# Editing a nanobody against toluene monooxygenase

Target, toluene monooxygenase from Actinomycetota: MALMPVQGQVLGDFVINLVPIDSEDSMDVVAEKIAYHSVNRRVAKQDKPLRVRHHGHVLPRDATAESAGVGALDYLEAFYSDGAP

Starting nanobody, numbered sequentially along the chain: QVQLVESGGGLVQAGGSLRLSCAASGSISSFDVMGWYRQAPGKQRELVAAITSDGSTNYADSVKGRFTISRGNAKNTVYLQMNSLSVEDTAVYYCAAYKLPEYGVRLIADSNSYWGQGTQVTVSS

Structure prediction before any mutation:
Amino acid sequence: MALMPVQGQVLGDFVINLVPIDSEDSMDVVAEKIAYHSVNRRVAKQDKPLRVRHHGHVLPRDATAESAGVGALDYLEAFYSDGAP
Amino acid sequence: QVQLVESGGGLVQAGGSLRLSCAASGSISSFDVMGWYRQAPGKQRELVAAITSDGSTNYADSVKGRFTISRGNAKNTVYLQMNSLSVEDTAVYYCAAYKLPEYGVRLIADSNSYWGQGTQVTVSS
């Protein structure tokens, strides 16, 4: 499993992080990694799923970074969703 | 402890080329990401290009197709080949390097990010 850094930002945060993920991580895992330094600090935790947006598209929660076509150093935005798949 | 030294900047005519080099030395023998940022007068520092230890790359849209980032023989050297330069590329160019903990670091200001002093690139018309 190889290190795959991405640029991650939680919606509502002004900070962008360089976040190491695994290409086989699901979008749920990716979102958790992006949120680590932001949620419960600059962004309040919410009781809804965090989703990942890549190139303007919301990715399925169970898609892997590889299957979704996420490349190293790509920008990913994590945001709280009202349940859309 | 860790030192990044940029070289290769200078004055060049529009349409010309420059090659920037950056060597990191000190207590860290490898970095997870190395890259180049630039800051033009009156503007914020922006990412130009970055490369991972396994060779994956990313470029700002404004430089795609004109600039190429590459690594040297060791993981501690990075180059930026800049072709088809225009006056809009005039800036101080900074080398940056990152050692990533499990949940990452801030992109610009963090204890796990290392920066050079910068090298001036000036493109005349």

Every structure and binding outcome here is a computed prediction, not a measurement.

Trial 1. V105H and L107I alter the binder's CDR3 loop, where V105 and L107 form backbone-to-backbone hydrogen bonds with target L18 and I16, respectively. L107 also rests against both. In silico, these edits should sharply lower affinity, so the starting design remains the incumbent, the best so far. No reliable binding pose emerges. A polar ring or shifted branching may upset the backbone pairing.

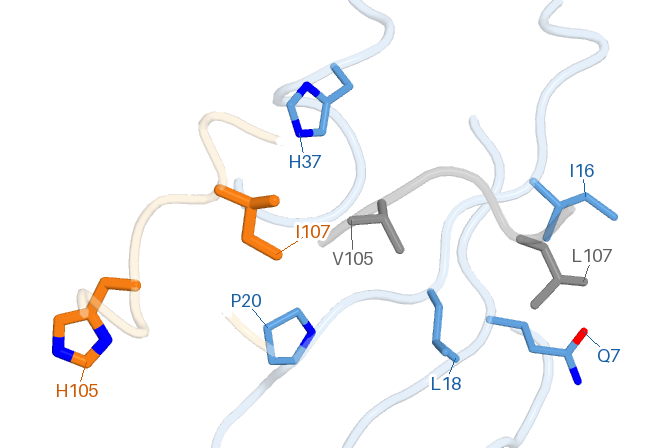
V105H and L107I overlaid on the incumbent's pose, with old side chains gray, new ones orange and target residues, including I16 and L18, blue. Here and below, any dashes link polar atoms that lie close in one sampled model; a bond that most other predictions lack is treated as absent in the text.

Trial 2. T52W enlarges a CDR2 residue touching target P5 and L73, while L107M replaces the leucine against target I16 and L18. The predicted interface is far worse than the incumbent's. The variant cannot be placed with confidence. Tryptophan may be too bulky, or flexible methionine may fit less snugly.

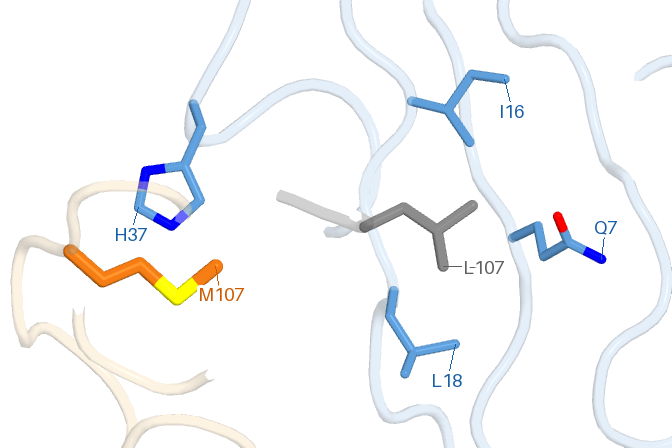
L107M overlaid on the incumbent's pose, near target I16 and L18.

Trial 3. Y98L and V105Y change two CDR3 residues that meet target L18, through packing and backbone bonding respectively. Compared with the incumbent, this binder shows a large predicted loss of affinity. Its contacts are uncertain, but valine favors an extended backbone, which tyrosine may support less well.

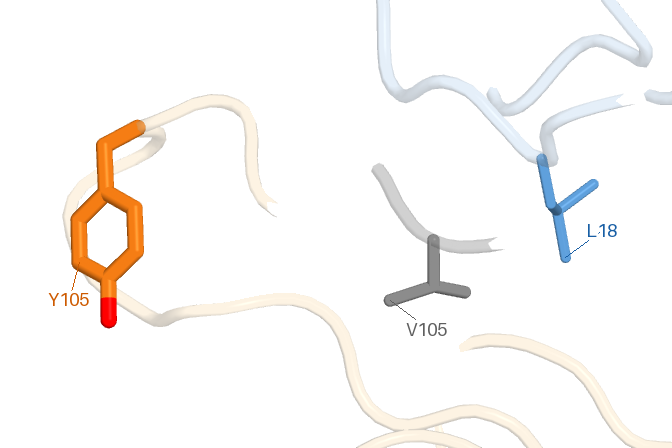
V105Y overlaid on the incumbent's pose, beside target L18.

Trial 4. N58V replaces a CDR2 asparagine lying against target L73, and E102D shortens a CDR3 glutamate that grazes target P20. By computation, the pair should weaken binding greatly. No dependable pose explains why, although making a leucine's neighbor more hydrophobic is apparently no guarantee of improvement.

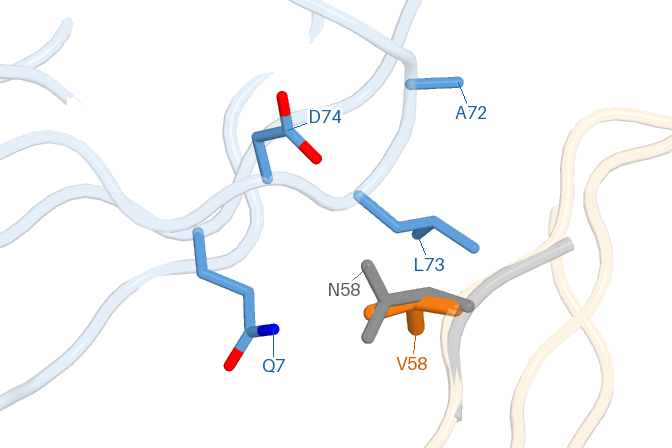
N58V overlaid on the incumbent's pose, near target A72, L73 and D74.

Trial 5. N58K puts a positive charge at the contact with target L73, and Y103L removes a CDR3 ring resting on target K33 and Y36. The modelled interface is worse than the incumbent's, though by less than in earlier trials. The new contacts are unresolved; losing aromatic packing may contribute.

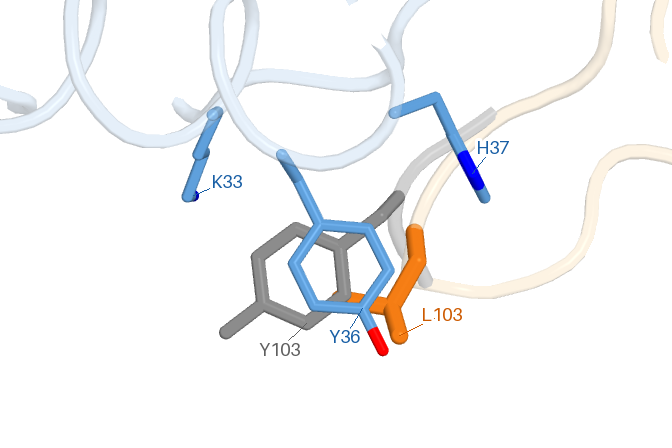
Y103L with target K33, Y36 and H37.

Trial 6. M34V, Y98K and R106N come together. Binder M34, in CDR1, has no lasting target contact, Y98 touches target L18, and R106 lies against target V15, close to positively charged target R42. Relative to the incumbent, this binder shows a predicted gain in affinity, and all three edits carry forward. K98 and N106 keep their predecessors' packing, while V34 still makes no stable contact. N106 adds a backbone hydrogen bond with target N17, and binder A50 now meets target L73. That bond and relief of charge repulsion plausibly help, but no edit is tested alone.

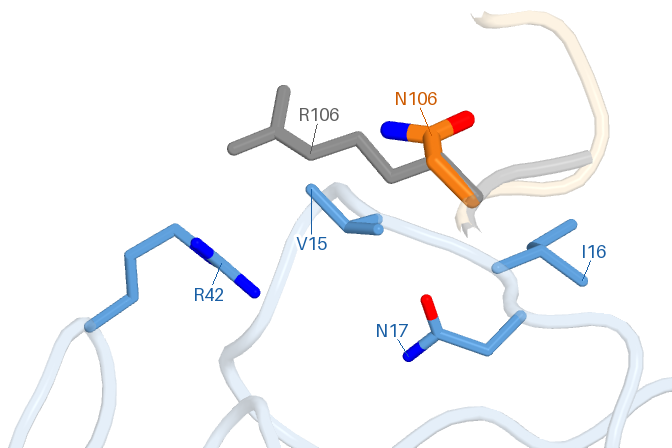
R106N with target V15, I16, N17 and R42.

Trial 7. V33L lengthens a CDR1 valine nestled among target P5, L18 and L73, and S56E charges a CDR2 position that skims target A72 and L73. In silico, affinity should fall steeply. No clear pose results. Leucine may overfill the hydrophobic patch, or glutamate may be poorly solvated beside it.

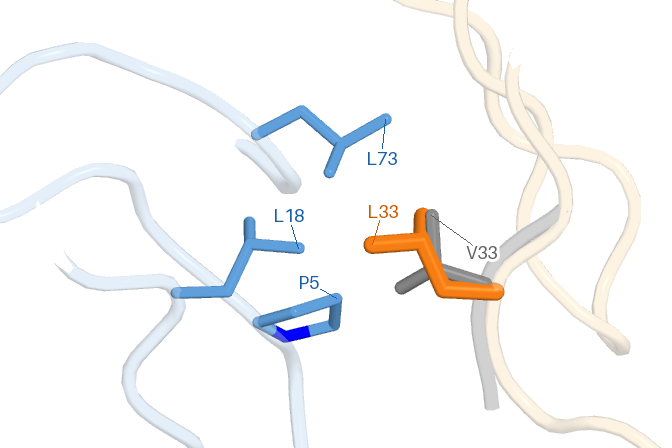
V33L overlaid on the incumbent's pose, among target P5, L18 and L73.

Trial 8. V105Y and L107Q change the residues paired with the target backbone at L18 and I16. The predicted interface is much poorer than the incumbent's. Its geometry is uncertain, but glutamine would bring a polar amide where leucine meets two hydrophobic side chains. V105Y, shared with trial 3, may also cost something.

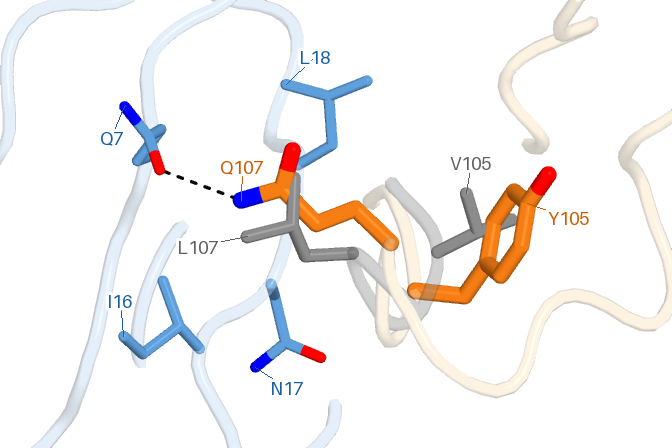
V105Y and L107Q with target I16, N17 and L18.

Trial 9. N58T alters the contact with target L73, while N106R restores arginine where asparagine touches target V15 and bonds to target N17. Against the incumbent, the variant shows a large computed loss of affinity. It has no trustworthy pose. Renewed repulsion from target R42 is plausible, but the starting design accommodates that arginine, so threonine or the altered surroundings may matter too.

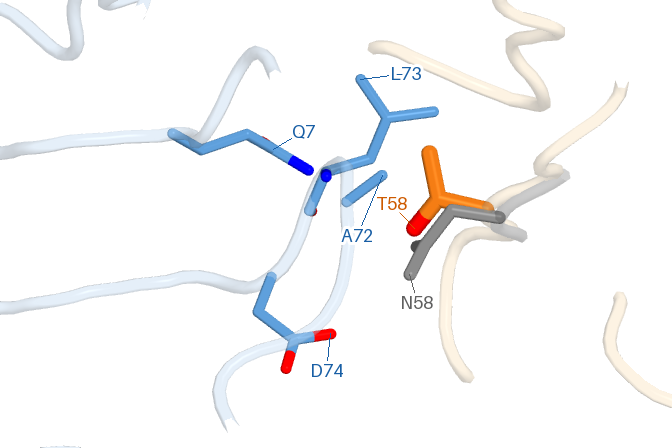
N58T overlaid on the incumbent's pose, near target Q7 and L73.

Trial 10. S56I replaces the serine brushing target A72 and L73, and K98V shortens the lysine against target L18. According to the calculation, binding should be far weaker. The contacts cannot be assigned. Valine may lack the necessary reach, or isoleucine may crowd the edge of the site.

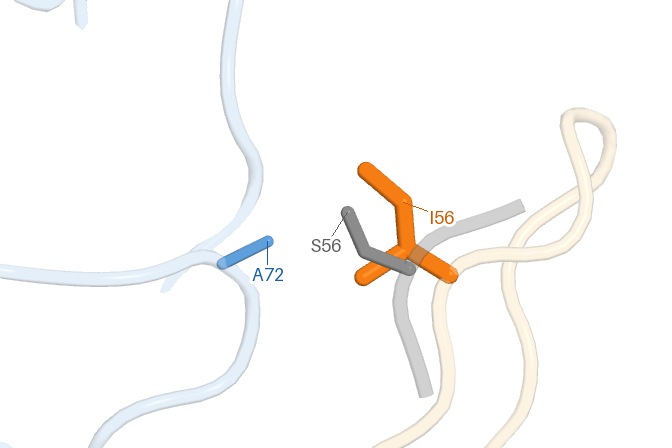
S56I beside target A72.

Trial 11. L100W enlarges a CDR3 leucine touching target P5, L18 and P20, and N106Q lengthens the asparagine at target V15 and N17. The modelled interface falls far below the incumbent's. No convincing pose is found. Tryptophan may not fit the leucine's space, or glutamine's extra carbon may disturb the local hydrogen bonding.

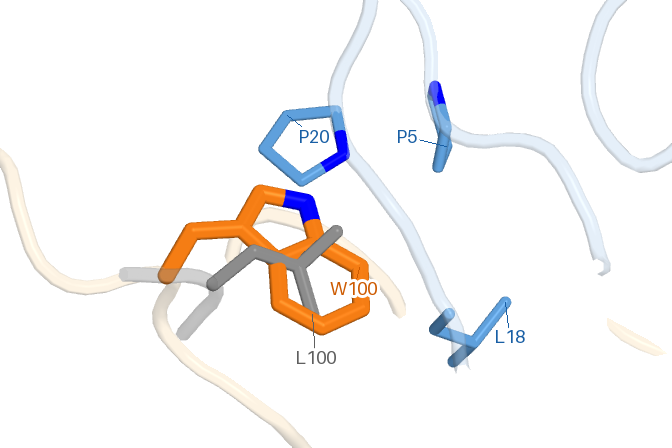
L100W overlaid on the incumbent's pose, among target P5, L18 and P20.

Trial 12. N58D places a negative charge at the contact with target L73, and V105P replaces the valine bonded to target L18. Compared with the incumbent, this binder shows a steep drop in expected affinity. Its placement is unreliable. Proline lacks a backbone amide hydrogen and restricts the chain, so it could break the pairing; aspartate may also suit its hydrophobic neighbor poorly.

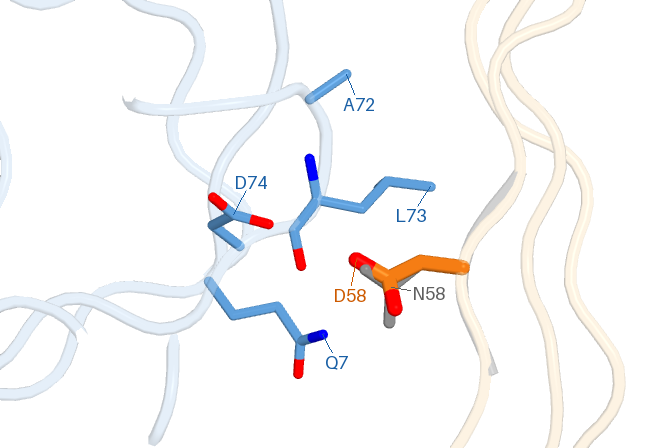
N58D overlaid on the incumbent's pose, near target L73 and D74.

Trial 13. P101G and I108F both lie in CDR3, where P101 only grazes target P20 and I108 has no persistent target contact. In silico, they should raise affinity, and both join the incumbent. G101 remains marginal, F108 gains no stable contact, and binder Y103 loses its packing against target K33. These contacts do not explain the gain; a change in the loop's preferred shape is one possibility.

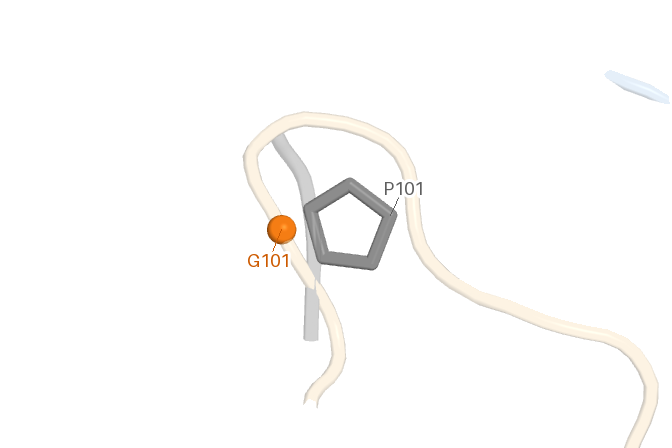
P101G, with no target residue near enough to draw.

Trial 14. E102D shortens the glutamate skimming target P20, and G104E adds a side chain to the glycine whose backbone hydrogen bonds with target H37. The predicted interface is far worse than the incumbent's. No firm pose emerges. The loop may need glycine's small size or backbone freedom, though E102D also features in trial 4's loss.

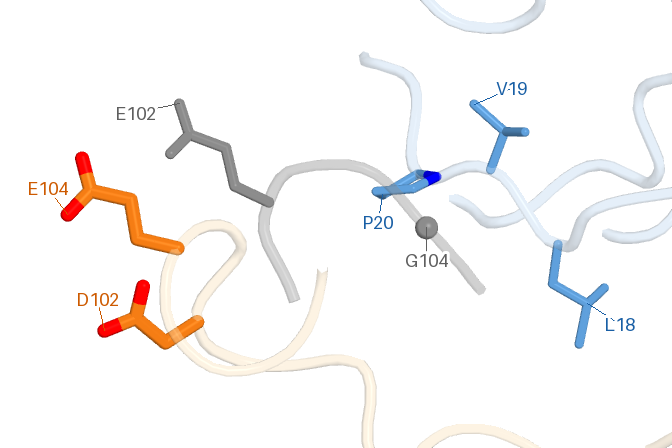
E102D and G104E overlaid on the incumbent's pose, near target L18, V19 and P20.

Trial 15. G104L and V105M change adjacent residues whose backbones bond to target H37 and L18. Relative to the incumbent, the variant shows a large predicted loss of affinity. Its contacts are unresolved. Both charged and hydrophobic replacements for G104 now accompany losses, suggesting limited room, although neither is isolated.

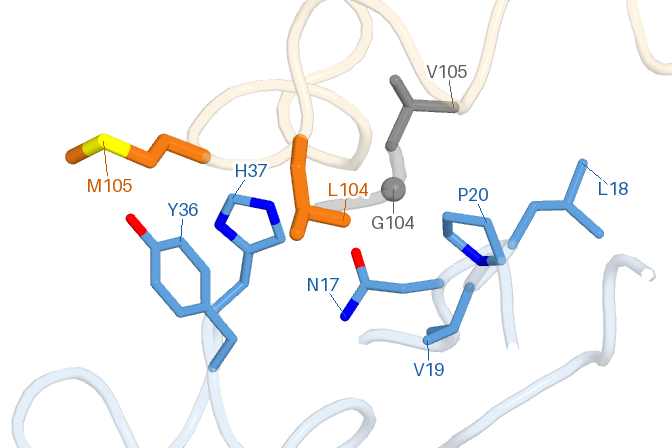
G104L and V105M overlaid on the incumbent's pose, near target L18, Y36 and H37.

Trial 16. V33Y enlarges the valine among target P5, L18 and L73, and A50I enlarges the CDR2 alanine touching that same L73. By computation, these edits should greatly reduce affinity. The binder finds no well-defined position, perhaps because two bulkier side chains overcrowd one patch.

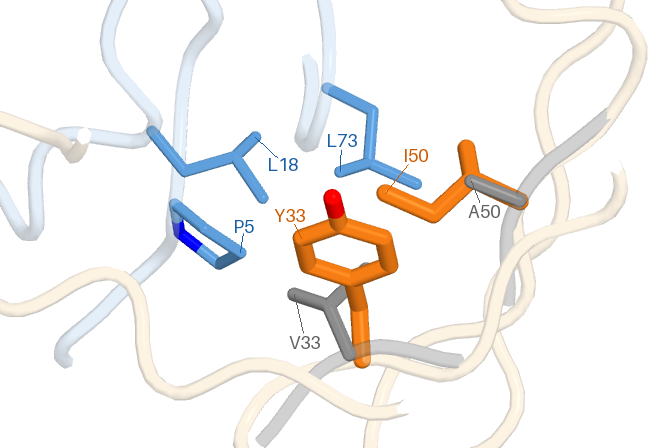
V33Y and A50I overlaid on the incumbent's pose, with target P5, L18 and L73.

Trial 17. N58Y replaces the asparagine against target L73, and A109G trims a CDR3 residue with no regular target contact. The predicted interface is better than the incumbent's, and both edits are kept. Y58 lies against target L73, binder A50 loses its contact there, and G109 gains none. The ring may cover the leucine better than asparagine, valine, lysine, threonine or aspartate can, but added flexibility at G109 could also contribute.

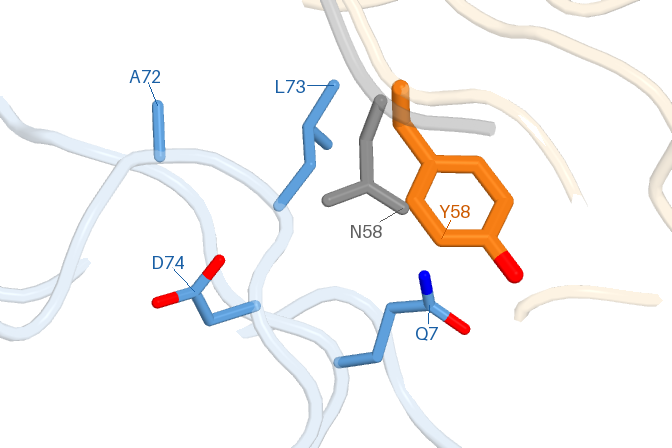
N58Y with target Q7, A72, L73 and D74.

The best design overall comes from trial 17 and carries M34V, N58Y, Y98K, P101G, R106N, I108F and A109G. It is predicted to be far better than the start, with a confidently modelled interface.

Final sequence: QVQLVESGGGLVQAGGSLRLSCAASGSISSFDVVGWYRQAPGKQRELVAAITSDGSTYYADSVKGRFTISRGNAKNTVYLQMNSLSVEDTAVYYCAAKKLGEYGVNLFGDSNSYWGQGTQVTVSS

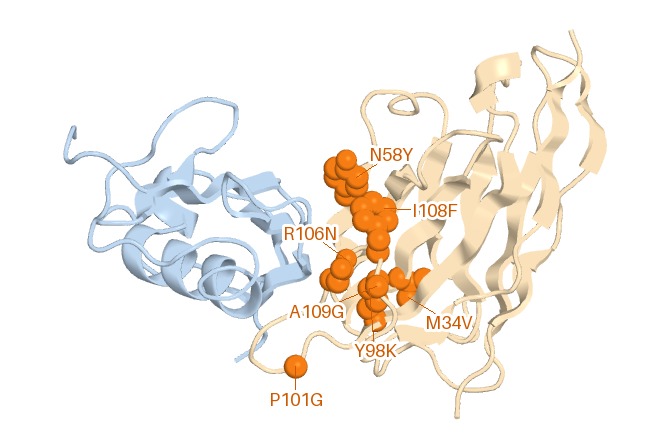
The whole final complex, with the target pale blue, the binder pale orange and side chains that differ from the start as orange spheres.

Against this target, the predictions favor a CDR3 held by backbone hydrogen bonds: binder V105 to target L18, L107 to target I16, N106 to target N17, and both Y103 and G104 to target H37. The preferred side chains are an aromatic at 103 against target Y36, glycine at 104, valine at 105, neutral asparagine at 106 against target V15, and leucine at 107 against target I16 and L18.

They also favor closely fitted cover for the hydrophobic surface of target P5, L18, P20 and L73, supplied by the binder's compact V33 and T52, medium-sized L100 and aromatic Y58. They argue against extra bulk at binder positions 33, 50, 52, 100 and 104, replacing V105 or L107, and positive charge near target R42. Because every trial combines edits, each preference at a single position remains an inference.